# Mutating a nanobody against a Corynebacterium ArsR-type protein

The target is an HTH arsR-type domain-containing protein from Corynebacterium.

Target sequence: MMDDGFMSSTPDPQRDTNSSGQQVGTEERLAAVEARVEALENAASEPSEANGFWVVDTLHKQRDQLPEGSVIFGGDLDAAGGHYSYQWQRPTEVLTDANQWADSFERLTALAHPVRGAILRRLLQSSAQVSDLIAEELVTSTSTAYHHLNALSQAGWIKKSGSGTYEIAPTRVIPLLTIISASEDH

Starting nanobody, numbered sequentially along the chain: QVQLVESGGGLVQPGGSLRLSCAASGFPDGRFRYYGMGWFRQAPGQGLEAVAAINGFGFSTYYADSVKGRFTISRDNSKNTLYLQMNSLRAEDTAVYYCAASLFGFGNHPDFYDYWGQGTLVTVSS

The two are predicted to dock like this:
């Protein structure tokens, strides 16, 4: 036998006007394809929602190479006029190094101000000029705007384009949102 | 000190295949597996486009929509080498292909990467 497509004969398809004789083989083939698709979907989502710990399971698999473990964050999102896919993983011993902490706290200090937070939240929508920030009442004057924008820029959170427009640095979009999320009350 | 050297580029007809390699050396910690790796390309008159990326341990990958199903990124950490298998090549795949590395991270934007190769030319033409 065979067909094609064959056929011979089954739910459906090859000669689809019969009362079910051709559709039996087609139904069996569809079920087999569906089972294979389901198995592929399960394998592709092995760290799945049903297990609850797919990120942690991934990190656990890496403990032979990273015996003190690691921390990971990532995102896939649209913000600040762009689309960003980003993942960052740091071994625990790197994260607890004193020199790394000093640099990190300098950047965190720049975030820890209500006006600069409001500016960053606004820039997550789109880039802006100083005049936009004043018109939207995020800052009261050009002098105040410049003070806050310089603090953010020197800490690497934002950059200025050649047109005098400010934006969140691409490398900081997902880290900023990760910090905000991690700071939520749990 | 860190060096990334691409190879495997060349002229190929549409529908053909090529495999790019990127040999990596000179990392300060001596451990290639800590680095996320990516392939970027630049066609004449165009900016850099992310093609594919892979985390240091090889479990997570990214592909641009334009190459999904045709290109496969992989790495061999025992040989400090990154690969890009390119199948079903099209004229629009013609570009200089660059290998890039980032300590601990990877993503779709060139600013995420600290180290870059010099590039290898792929030309898809009949």
């Amino acid at each position: 036998m065979m067909d094609d497509g064959f056929m011979s004969s089954t739910p459906d398809p090859q000669r689809d006007t019969n009362s079910s004789g051709q559709q039996v083989g087609t139904e069996e083939r569809l079920a087999a394809v569906e089972a294979r698709v389901e198995a592929l979907e399960n394998a592709a989502s092995e760290p799945s929602e049903a297990n609850g710990f797919w990120v942690v399971d991934t990190l656990h698999k890496q403990r032979d190479q990273l015996p003190e473990g690691s921390v990971i964050f990532g995102g896939d999102l649209d913000a600040a006029g762009g689309h960003y896919s980003y993942q960052w993983q740091r071994p625990t011993e790197v994260l607890t190094d004193a020199n790394q902490w000093a640099d990190s706290f300098e950047r965190l200090t720049a975030l820890a101000h209500p006006v600069r937070g409001a500016i960053l939240r606004r820039l997550l929508q789109s880039s802006a000029q100083v005049s936009d920030l004043i018109a939207e009442e995020l800052v009261t004057s050009t002098s105040t705007a410049y003070h806050h924008l310089n603090a953010l820029s020197q800490a690497g959170w934002i950059k200025k384009s050649g047109s005098g427009t400010y934006e969140i640095a691409p490398t900081r979009v997902i880290p900023l949102l990760t910090i905000i999320s991690a700071s939520e009350d749990h | 000190q860190v060096q990334l050297v691409e190879s495997g580029g060349g002229l190929v007809q549409p529908g053909g295949s090529l495999r790019l390699s990127c040999a990596a050396s000179g990392f300060p910690d001596g451990r290639f597996r800590y680095y996320g790796m990516g392939w970027f390309r630049q066609a004449p008159g165009q900016g850099l486009e992310a093609v594919a990326a892979i985390n240091g341990f090889g479990f997570s990958t990214y592909y641009a929509d334009s190459v999904k199903g045709r290109f496969t990124i992989s790495r061999d950490n025992s040989k400090n080498t990154l690969y890009l298998q390119m199948n079903s090549l099209r004229a629009e795949d013609t570009a200089v292909y660059y290998c890039a590395a980032s300590l601990f991270g990877f993503g779709n934007h060139p600013d995420f990467y600290d180290y870059w190769g010099q590039g290898t030319l792929v030309t898809v033409s009949s």

All structures and binding effects here are computed, and none has been tested by experiment.

## F57G

Binder F57 sits in CDR2, with no assignable contacts because the starting design has no reliable pose. With F57G, the binder is expected to bind less tightly, so the parent sequence stays. The mutant is no easier to place, leaving the loss unexplained.

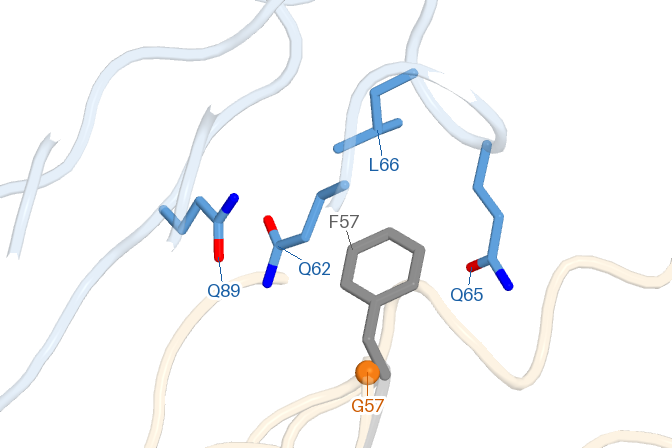
F57G near target Q62, Q65, L66 and Q89, with the old side chain gray, the new orange and target residues blue. The close-ups each come from a single predicted structure, whose polar contacts are dashed; some don't hold up in repeat predictions, and the text doesn't count them.

## R33P

Binder R33, in CDR1, likewise has no known partner. Proline here seems neutral for predicted binding and is not kept. The pose remains uncertain, so there is little to interpret.

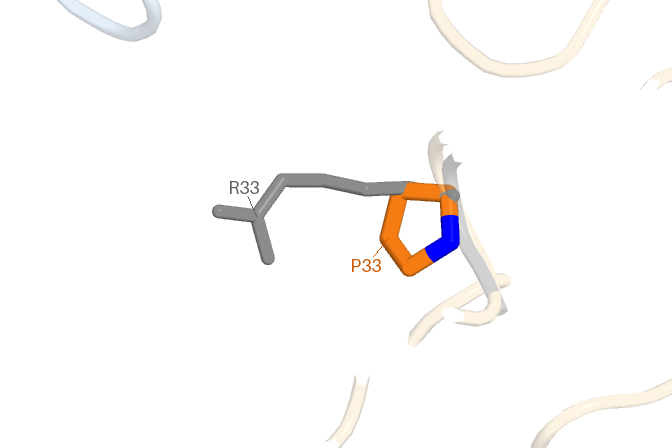
R33P, with the old binder overlaid on the new pose and no target residue close enough to draw.

## H109R+D111S

Both mutations fall in CDR3, whose contacts are still undefined. The modeled mutant looks like neither a better nor a worse binder than the parent sequence, which stays. R109 hydrogen-bonds to the target's H83 backbone and lies against its Y84, while S111 grazes target P170 and T171, for no apparent net gain.

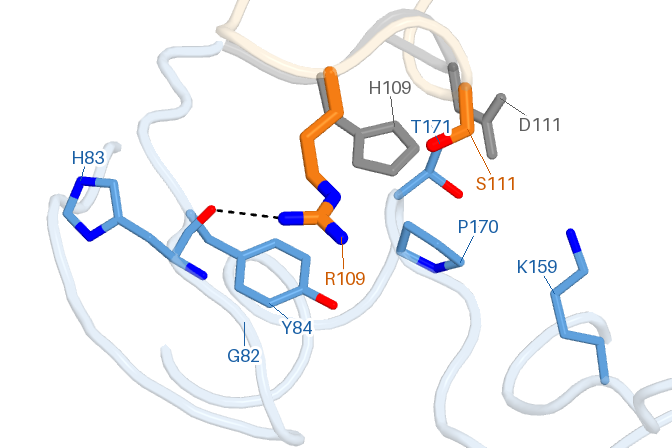
H109R+D111S beside target H83, Y84, K159, P170 and T171.

## F112Y

This mutation adds a hydroxyl to a CDR3 ring with no established contacts. The binding prediction improves, and Y112 joins the parent sequence. It rests against target Y86 and T171. A polar-tipped ring may suit this partly polar surface, although no hydrogen bond is evident.

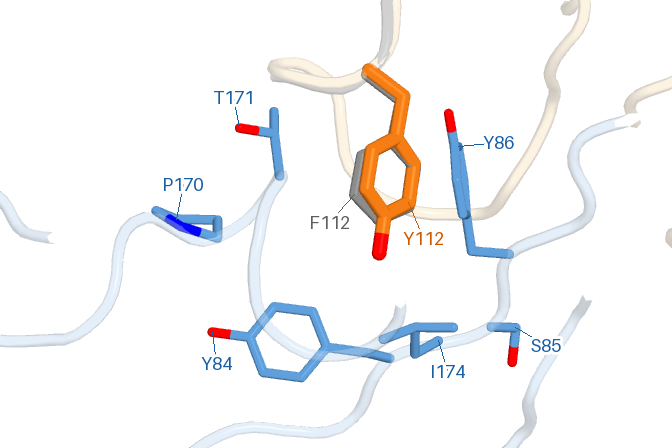
F112Y near target Y84, Y86, P170 and T171, with the old binder overlaid on the new pose.

## G30Y+F59D

G30 in CDR1 makes no stable contact, while F59 in CDR2 leans on target Q62. With this pair, the binder ends up binding far better in the model, and both mutations carry forward.

Y30 reaches target V94, and D59 hydrogen-bonds to target Q62. Binder R33 and S60 gain hydrogen bonds to target Q65 and Q87, respectively, and binder F57 settles against target Q62. New hydrophobic contact and better polar pairing may both help, but their contributions cannot be separated.

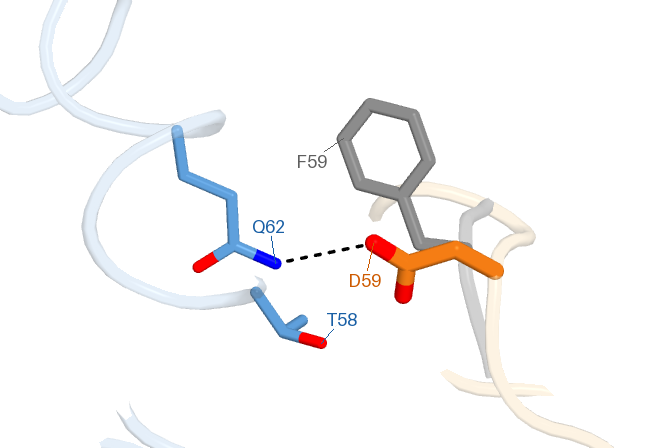
F59D beside target T58 and Q62.

## L103F

L103 in CDR3 only brushes target W88. With L103F, weaker binding is expected, so leucine stays. F103 makes a backbone hydrogen bond to target R90 and contacts target V94. Meanwhile, binder F104 trades target W88 for L66 and Q89, and binder Y30 and Y34 lose target V94 and L66. The larger ring probably gains its contacts at its neighbors' expense.

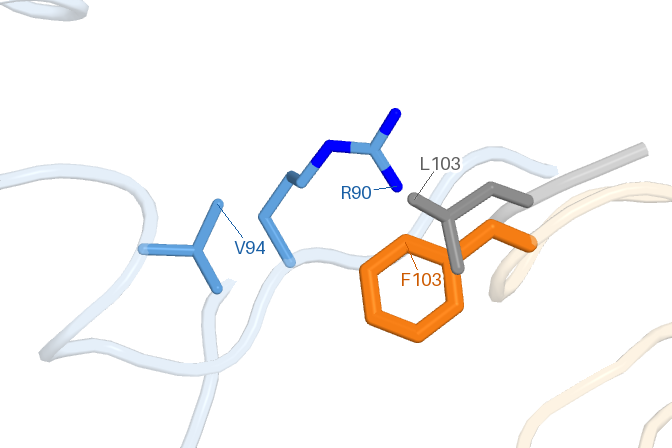
L103F beside target R90 and V94.

## Y34R+F57G

Binder Y34, in CDR1, rests on target L66, and binder F57 spans target Q62, Q65 and L66. In the prediction, this mutant looks like a far worse binder than the parent sequence and is dropped. Neither new residue holds a contact. Binder Y30 and F104 also lose target V94, and S60 loses its bond to target Q87. Removing both rings plausibly loosens the wider interface.

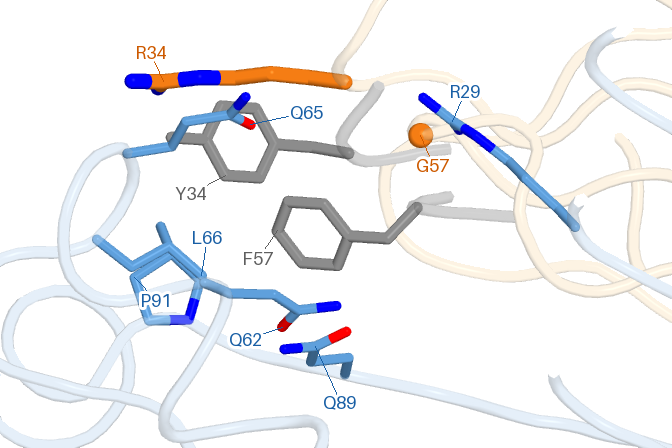
Y34R+F57G near target Q62, Q65, L66, Q89 and P91.

## R31P

R31 in CDR1 has no consistent target partner. Proline seems to help predicted binding and enters the parent sequence. P31 has no stable contact either, so direct interactions do not explain the gain. It may restrain the loop in a useful conformation.

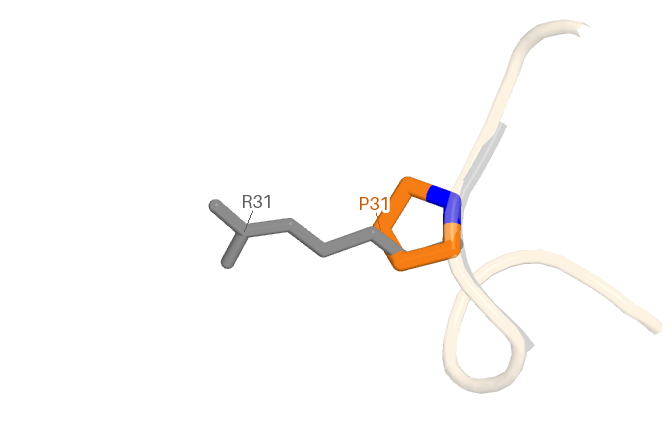
R31P, with no target residue close enough to draw.

## D59S+G107S

Binder D59 hydrogen-bonds to target Q62, and G107 in CDR3 skims target S85 and Y86. Predicted binding weakens sharply, and neither mutation is kept. S59 only grazes target T58 and Q62, whereas S107 bonds to the target's S85 backbone and contacts its Y86. Losing the aspartate's bond could be costly, as could losing glycine's backbone freedom.

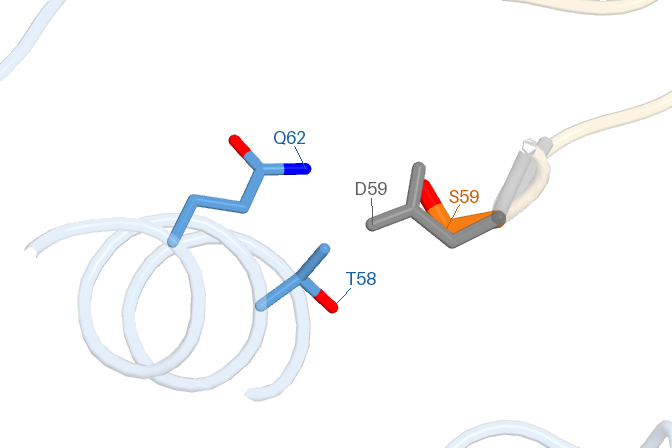
D59S beside target T58 and Q62.

## R33L

Binder R33 hydrogen-bonds to target Q65. With leucine there, computed binding ends up about as good as before, and arginine stays. L33 packs against the same glutamine, and binder Y34 picks up target P91. The hydrogen bond appears replaceable, perhaps because packing compensates.

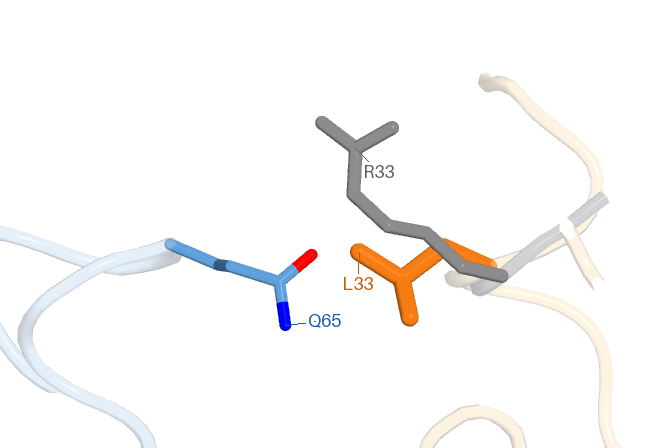
R33L beside target Q65.

## F57S

Binder F57 covers target Q62, Q65 and L66. With F57S, the binder is expected to bind much less tightly, so phenylalanine remains. S57 scarcely reaches target Q62. Binder Y34 gains a bond to the target's Q65 backbone, but D59 and S60 lose theirs to target Q62 and Q87. The ring likely helps position its polar CDR2 neighbors.

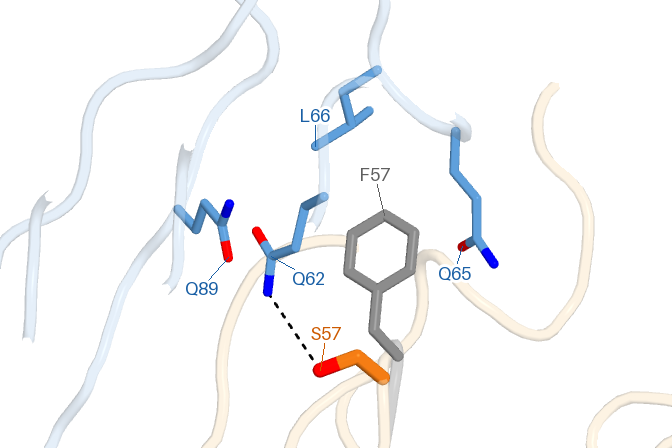
F57S near target Q62, Q65, L66 and Q89.

## N55R

N55 in CDR2 lightly touches target Q62, Q87 and Q89. Arginine seems to hurt predicted binding badly and is discarded. R55 hydrogen-bonds to target Q89, while binder F57 leaves target Q65 for Q89 and bonds through its backbone to target Q62. Binder D59 and S60 again lose their hydrogen bonds, suggesting that the long side chain forces CDR2 to rearrange.

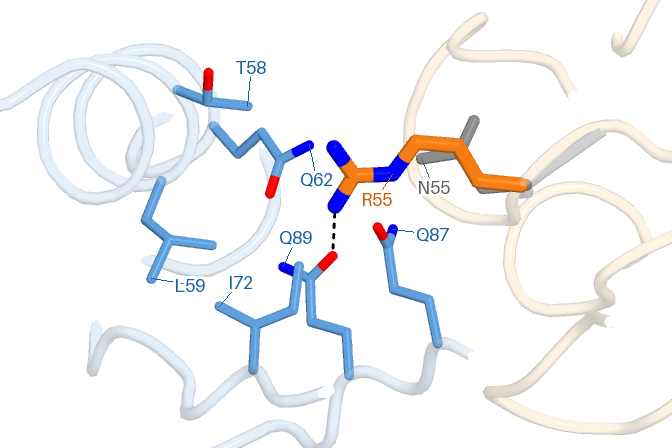
N55R near target Q62, Q87 and Q89, with the old binder overlaid on the new pose.

## F106L+D111E

In CDR3, F106 lies against target Q87 and pairs with its backbone, while D111 brushes target K159, P170 and T171. The modeled mutant looks like a worse binder than the parent sequence, which stays. L106 keeps both interactions, and E111 gains a salt bridge to target K159 and packing against target P170. The pose shifts, however, which may offset those gains; either mutation could be responsible.

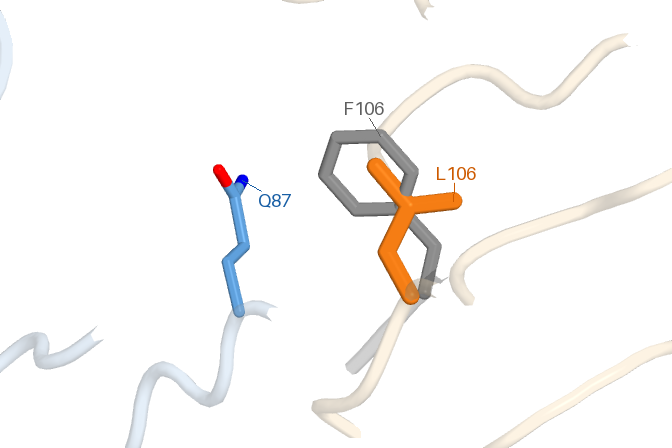
F106L beside target Q87, with the old binder overlaid on the new pose.

## H109A

H109 in CDR3 sits against target Y84 and P170. The prediction for H109A is weakened binding, so histidine is retained. Alanine holds neither contact, and the lost packing probably outweighs a new contact between binder Y34 and target P91.

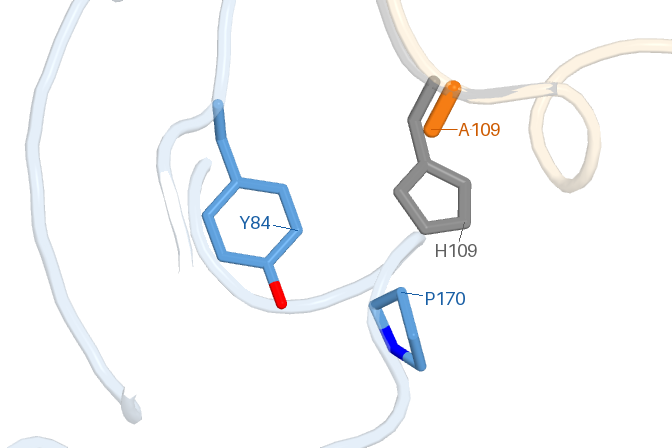
H109A beside target Y84 and P170.

## F57W

This mutation enlarges the binder ring lying across target Q62, Q65 and L66. The mutant ends up binding worse in the model and is set aside. W57 keeps target Q62 and L66 but exchanges Q65 for Q89. The penalty is smaller than with serine, suggesting that an aromatic ring helps and that phenylalanine fits better.

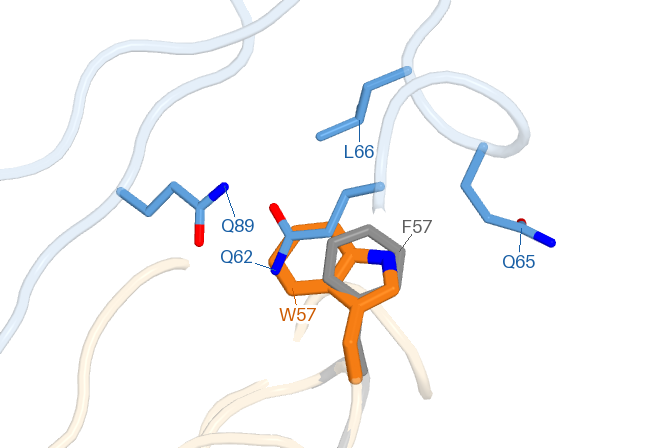
F57W near target Q62, Q65, L66 and Q89.

## N108S

N108 in CDR3 hydrogen-bonds to the target backbone at H83 and S85, packs against target Y84 and S85, and pairs its own backbone with S85. With N108S, far weaker binding is expected, and asparagine stays. Serine preserves the bonds to target S85 but loses the H83 bond and the packing, probably because it is too short.

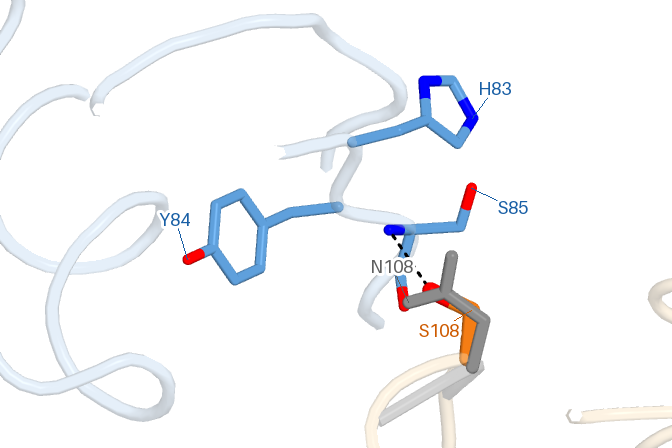
N108S beside target H83, Y84 and S85.

## The resulting design and what this target wants

The best design carries G30Y+R31P+F59D+F112Y and is predicted to bind far better than the starting nanobody, with moderate confidence in its interface.

Final sequence: QVQLVESGGGLVQPGGSLRLSCAASGFPDYPFRYYGMGWFRQAPGQGLEAVAAINGFGDSTYYADSVKGRFTISRDNSKNTLYLQMNSLRAEDTAVYYCAASLFGFGNHPDYYDYWGQGTLVTVSS

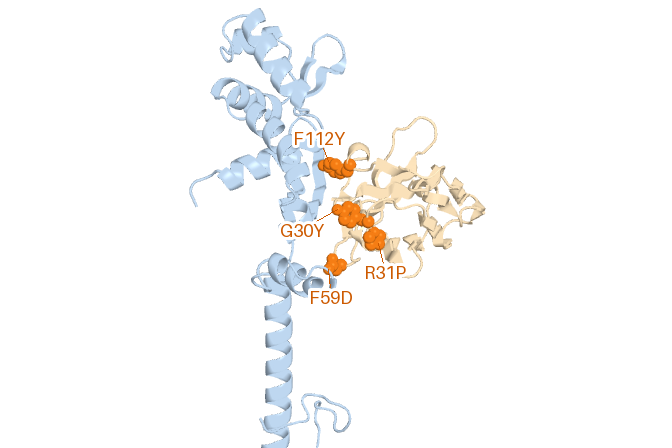
The final complex, with the target pale blue, the binder pale orange and mutated side chains as orange spheres.

The predictions favor a CDR3 that runs along the target's strand, with binder F104, F106 and N108 pairing backbone to backbone with target Q89, Q87 and S85. Binder F104 also packs against target W88, R90, P91 and V94. Nearby, the preferred binder residues are asparagine at 108, tyrosine at 112 and a side chain at 109 long enough to reach target Y84.

In CDR2, they favor phenylalanine at 57 across target Q62, Q65 and L66, with the short polar binder residues D59 and S60 bonding to target Q62 and Q87. In CDR1, they favor proline at 31 and tolerate leucine at 33. Binder Y30 and Y34 cover target V94 and L66, though neither position, nor 59, is mutated alone.

They disfavor shrinking binder residues 57, 108 or 109, and adding bulk at 55, 57 or 103. Even a new hydrogen bond or salt bridge can come with weaker predicted binding when the surrounding interface is disturbed.